The target is subunit IIB of a PTS sugar transporter from Anaerolineae, or possibly one domain of that subunit. Its binding site consists of a helix with a largely hydrophobic face, the exposed edge of a neighbouring β-strand, and the loop that follows the strand.

Target sequence: MAKKIKIVTVCGCGLGSSLMAAQTIDKIVKEFGLTPKIEASDVGTAKGYASDIIITTTMLKSRVGEVPGTPVLAVKSFMNEDELREVMRPHLEEFKKKHNL

The binder is a 124-residue nanobody (VHH) with this starting sequence: QVQLVESGGGLVQAGDSLTLSCAASGRTDSIDATGWFRQHPGKEREFVASIFFKWNFLYYADSVKGRFTISRDDVKNMVYLQMNSLKPEDTAVYYCAAIVDLDVEKKRYEYKYWGQGTQVTVSS

Residues are numbered sequentially along each chain, without an antibody numbering scheme. All structures are predicted, and all changes in binding are computed from them rather than measured. Each design adds one mutation to the baseline, meaning the best design up to that point.

At the start, binder CDR2 runs along the target strand, with N56 and L58 forming backbone hydrogen bonds to target I38, and L58 also to A40. Binder F52, W55, F57 and Y59 face the helix, as do V104 and Y109 of CDR3. In the binder framework, Y60 touches target E39 and K65 forms a salt bridge with target D42, which also lies near the like-charged binder D62.

The first design, F52W, is predicted to come out far behind the baseline. Binder F52 rests against target L15 and L19 on the helix, whereas with tryptophan the nanobody cannot be placed reliably on the target. The larger indole may not fit beside the two leucines, although there are no dependable new contacts to confirm this. The starting sequence remains the baseline.

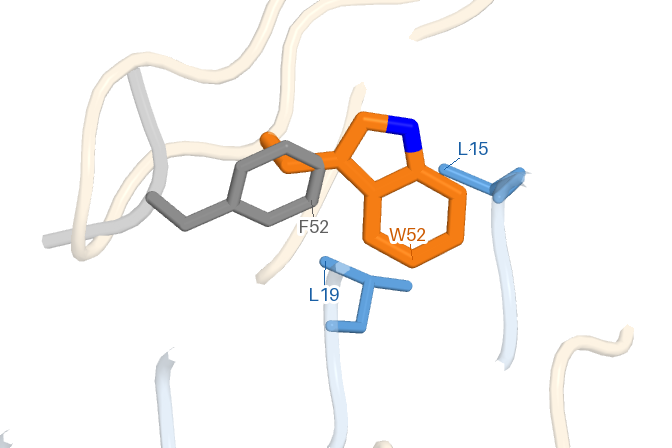
F52W, with the old side chain in gray, the new one in orange, and target L15 and L19 in blue. Each close-up shows one of several predicted models, with close polar atoms joined by dashes; some don't hold up in repeat predictions, and the text doesn't count them.

Set against the baseline, the Y109N variant is expected to bind much more weakly. Y109 in binder CDR3 lies over target G16 and L19, and the variant has no well-defined binding mode. Glycine leaves a shallow patch on a helix that a broad ring can cover, and the short, polar asparagine is probably a poor substitute there. Y109 is retained.

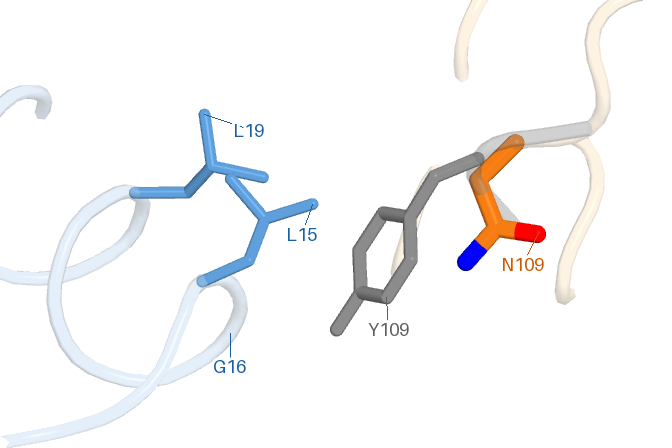
Y109N laid onto the earlier design's pose, beside target L15, G16 and L19.

For F52V, the computed result is a large loss in affinity. The ring that meets target L15 and L19 gives way to a short, branched side chain, and again no trustworthy complex emerges. Taken with F52W, this suggests that binder position 52 needs roughly the reach and width of a single six-membered ring. The mutation is discarded.

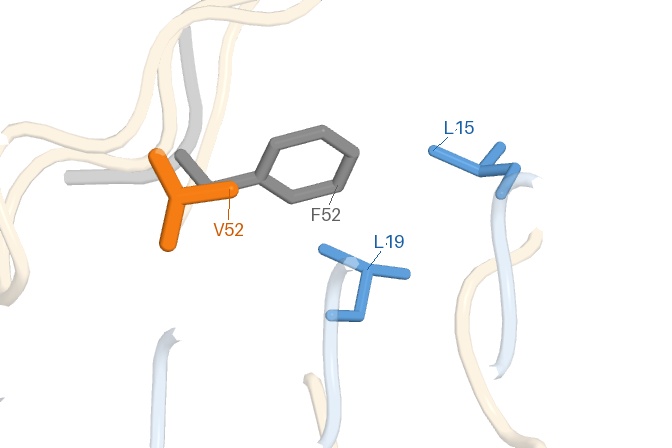
F52V next to target L15 and L19.

If Y59M is made, the nanobody is predicted to bind better. Y59 in binder CDR2 hydrogen-bonds to the backbone of target L15 and touches L15, S18 and A40, while methionine keeps only the packing against L15. Elsewhere, binder E105 gains a contact with target M20, and binder F52 loses its contact with L15. These changes do not readily explain the gain, though a flexible, nonpolar chain may settle against the leucine more easily than a rigid ring. Y59M becomes the baseline.

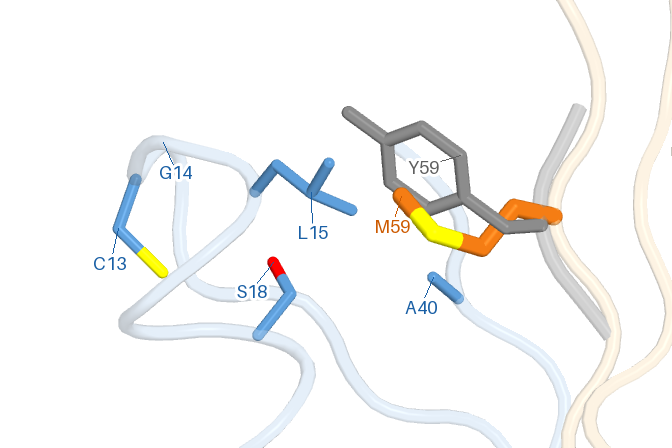
Y59M among target C13, G14, L15, S18 and A40.

After Y109F, the modelled nanobody likely binds more loosely. Both rings cover target L15, G16 and L19, and the one contact that disappears is between binder W55 and target L19. The tyrosine hydroxyl has no evident partner on the target, so the local contacts leave the loss unexplained. It may help to orient the ring or its loop, and the baseline keeps it.

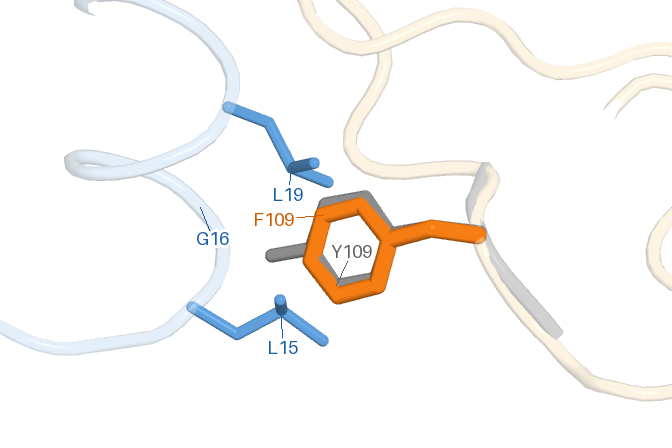
Y109F over target L15, G16 and L19.

The F57L variant shows reduced predicted binding. Binder F57 spans the groove between helix and strand, touching target S18, L19 and A22 on one side and I38 and A40 on the other. Leucine reaches only A22 and I38. Hydrophobicity alone thus seems insufficient in a groove that a flat ring fills more completely, and F57 stays.

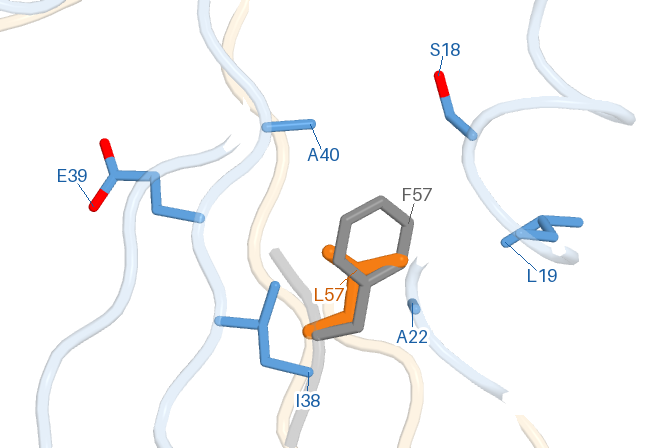
F57L between target S18, L19 and A22 and target I38, E39 and A40.

With F52Y, the design is expected to come out ahead of the baseline. In this background binder F52 touches only target L19, and tyrosine does the same, so no new contact accounts for the improvement. Unlike tryptophan or valine, tyrosine preserves the size of the ring, and its hydroxyl may suit a partly exposed position. The baseline is now F52Y/Y59M.

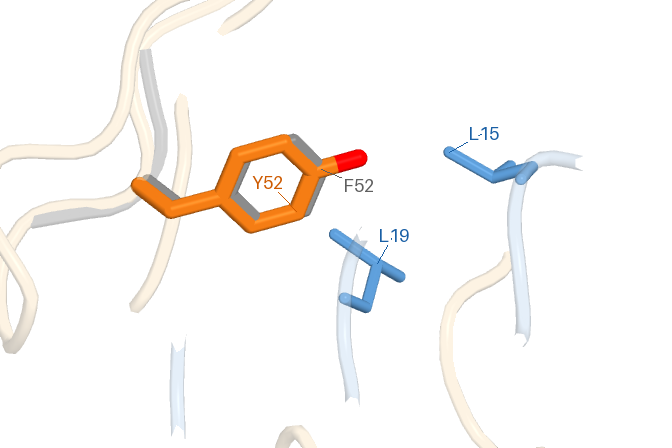
F52Y alongside target L15 and L19.

Compared with this baseline, the W55G variant is computed to bind more weakly. W55 in binder CDR2 lies along the helix against target L19, A22, Q23 and D26. Glycine gives up that surface but forms a backbone hydrogen bond with target I38. Binder K54 exchanges its backbone hydrogen bond to target K30 for packing against D26, and binder L58 loses contact with target K37. The added strand pairing apparently does not make up for the missing indole, and the mutation is dropped.

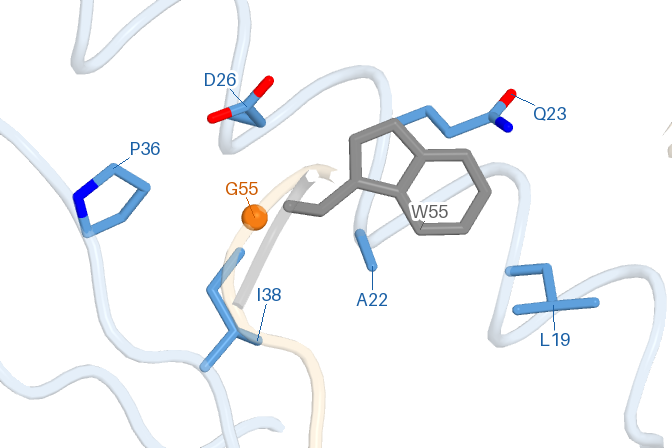
W55G with target L19, A22, Q23, D26, P36 and I38.

M59V, assessed against the target, gives a large predicted loss in affinity. Binder M59 leans on target L15, whereas valine merely grazes A40. Both methionine and the original tyrosine are long enough to meet L15, so a lack of reach is the likely cause. Methionine is carried forward.

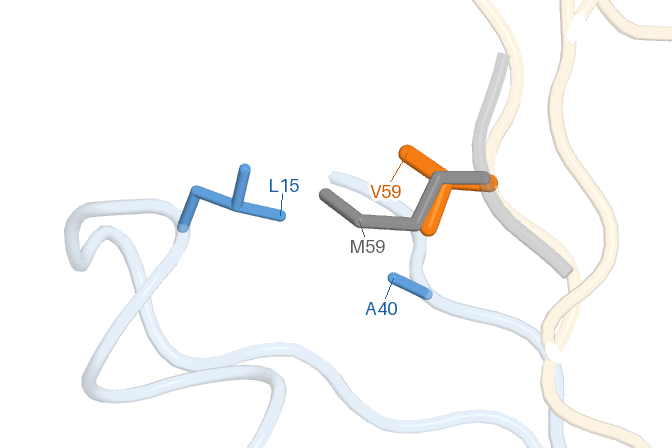
M59V near target L15 and A40.

If L58I is introduced, the nanobody is expected to bind less well. Binder L58 pairs through its backbone with target I38 and A40, and its side chain lies against K37 and E39. Isoleucine preserves the hydrogen bonds but loses both side-chain contacts. Although β-branched residues generally suit strands, this position seems to need bulk farther from the backbone, where it can meet the aliphatic stems of the lysine and glutamate. The baseline is unchanged.

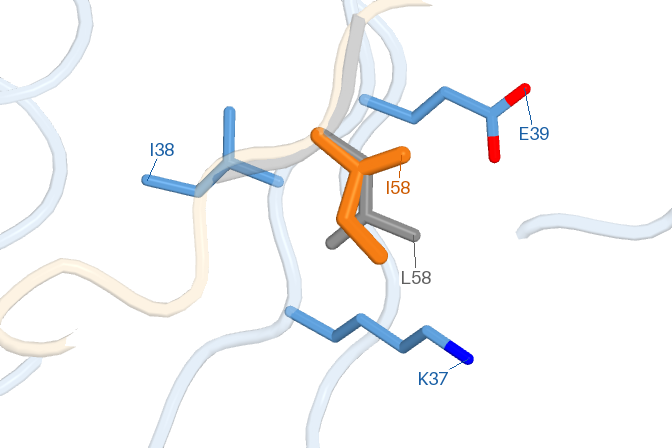
L58I against target K37, I38 and E39.

After N56Y, predicted binding is much looser. Binder N56 hydrogen-bonds to the backbone of target P36, touches K37 and pairs backbone to backbone with I38. Tyrosine maintains the last two interactions but loses the bond to P36. A compact amide appears well matched to the exposed backbone at this end of the strand, where a bulky ring may also be hard to accommodate. N56 is kept.

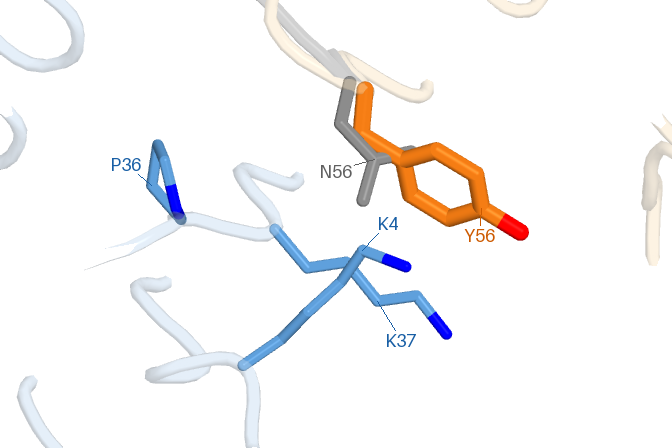
N56Y beside target K4, P36 and K37.

F57L, now made in the F52Y/Y59M background, shows greatly reduced computed binding. As before, leucine holds on to target A22 and I38 but loses S18, L19 and A40. This time the backbone hydrogen bond from binder K54 to target K30 is lost too, which may contribute to the larger penalty. A loss in both backgrounds supports the value of a ring in this groove, and F57 remains.

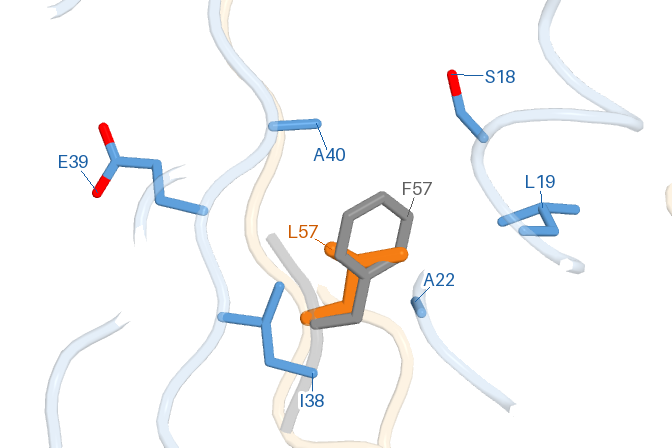
F57L with target S18, L19, A22, I38, E39 and A40.

The W55H design is predicted to fall far behind the baseline. Histidine still touches target Q23 and D26 and adds a hydrogen bond to D26, but it gives up tryptophan's contacts with L19 and A22. Binder Y52 gains a contact with target L15, while binder K54 and E105 lose their links to target K30 and M20, respectively. One polar bond seems a poor exchange for hydrophobic coverage of the helix. Glycine also loses that coverage at less cost, so the other shifts or the polar ring itself may add to the penalty. W55 stays.

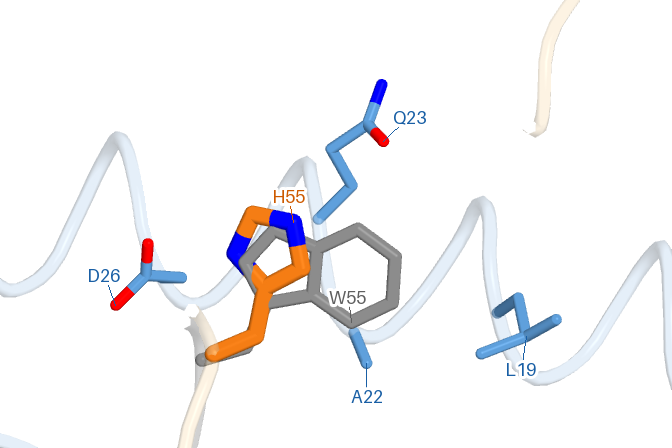
W55H along target L19, A22, Q23 and D26.

Relative to the baseline, the L58F variant is expected to bind more tightly. Phenylalanine has the same partners as binder L58, with backbone hydrogen bonds to target I38 and A40 and side-chain packing against K37 and E39. The gain may therefore reflect a better fit, with a flat ring covering the two long side chains more fully. This agrees with the result for isoleucine, which misses both. The baseline becomes F52Y/L58F/Y59M.

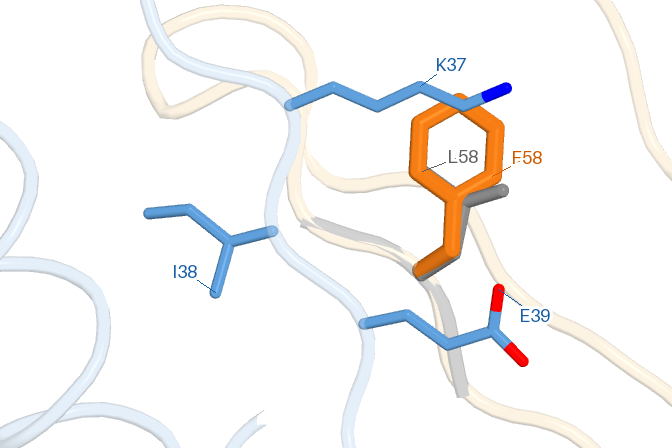
L58F across target K37, I38 and E39.

For W55R, the modelled outcome is a large loss in affinity. The binder indole that covers target L19, A22, Q23 and D26 is replaced by a flexible, charged chain, and the variant has no reliably predicted position on the target. Arginine could in principle pair with D26, but it is probably ill suited to the nonpolar part of this surface. The mutation is not adopted.

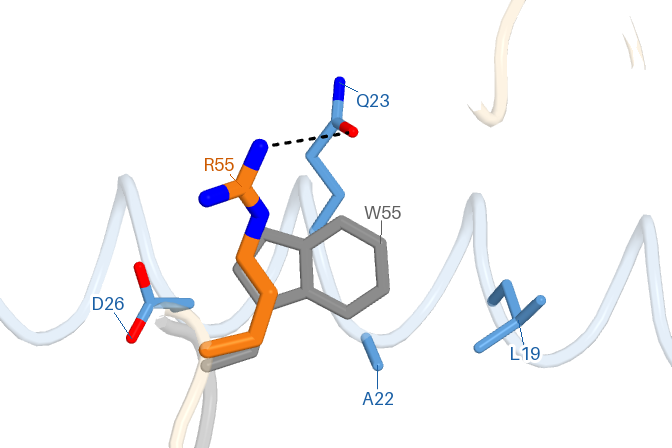
W55R next to target L19, A22, Q23 and D26.

If F58W is made, the nanobody is predicted to bind worse. Tryptophan keeps the packing against target K37 and E39 and the backbone bonds to I38 and A40, but other contacts shift. Binder N56 loses its hydrogen bond to target P36 and its contact with K37, instead touching P36 and bonding to D26. Binder K54 loses its bond to target K30, and binder E105 gains one to target Q23. The larger ring may disturb the neighbouring part of CDR2, and F58 is retained.

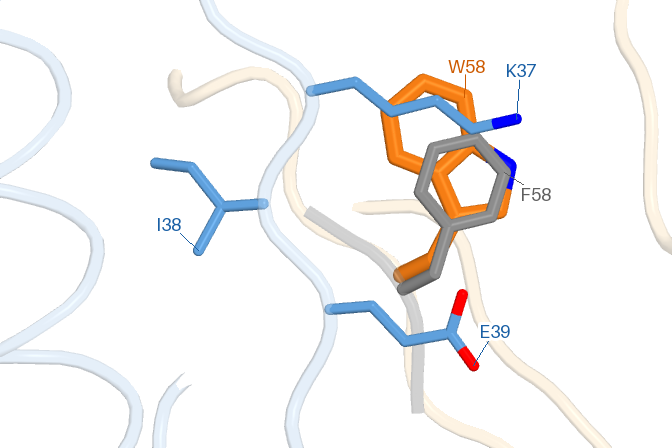
F58W over target K37, I38 and E39.

The best design overall is F52Y/L58F/Y59M, with all three mutations in CDR2. Its interface is predicted with confidence, and its computed binding is far better than that of the starting nanobody.

Final sequence: QVQLVESGGGLVQAGDSLTLSCAASGRTDSIDATGWFRQHPGKEREFVASIYFKWNFFMYADSVKGRFTISRDDVKNMVYLQMNSLKPEDTAVYYCAAIVDLDVEKKRYEYKYWGQGTQVTVSS

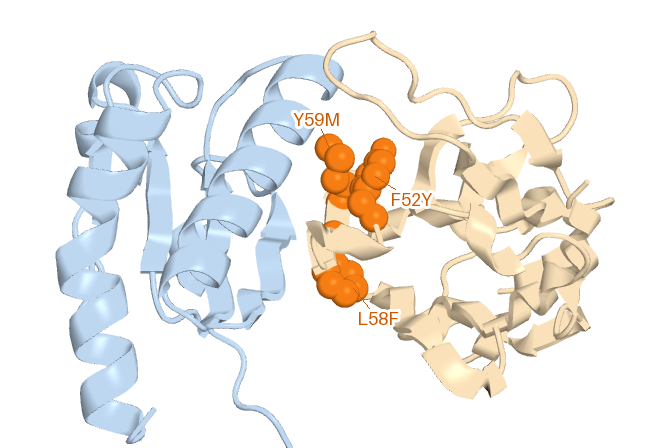
The whole final complex, with the target in pale blue, the binder in pale orange, and the F52Y/L58F/Y59M side chains as orange spheres.

The predictions favor a binder whose CDR2 pairs with the target strand at I38 and A40 while covering the adjacent helix with aromatic and nonpolar side chains. Along the strand, they favor asparagine at binder position 56, bonded to the backbone of target P36, phenylalanine at 57 to fill the groove, and phenylalanine at 58 across target K37 and E39. On the helix, the preferred binder residues are Y52 against target L19, W55 spanning L19 to D26, a long and flexible M59 reaching L15, and Y109 over L15, G16 and L19. Binder K54, Y60, K65, V104 and E105 add further contacts, but these positions are untested, as is the like-charge pairing of binder D62 with target D42.

The predictions disfavor smaller side chains at binder positions 55, 57 and 109, β-branched residues at 52, 58 and 59, and histidine or arginine in place of W55. They also disfavor excess bulk, whether tryptophan at 52 and 58 or tyrosine at 56. None of the retained side chains adds a hydrogen bond to the target, which suggests that predicted affinity at this site is improved mainly by refining side-chain size and shape around an intact strand pairing.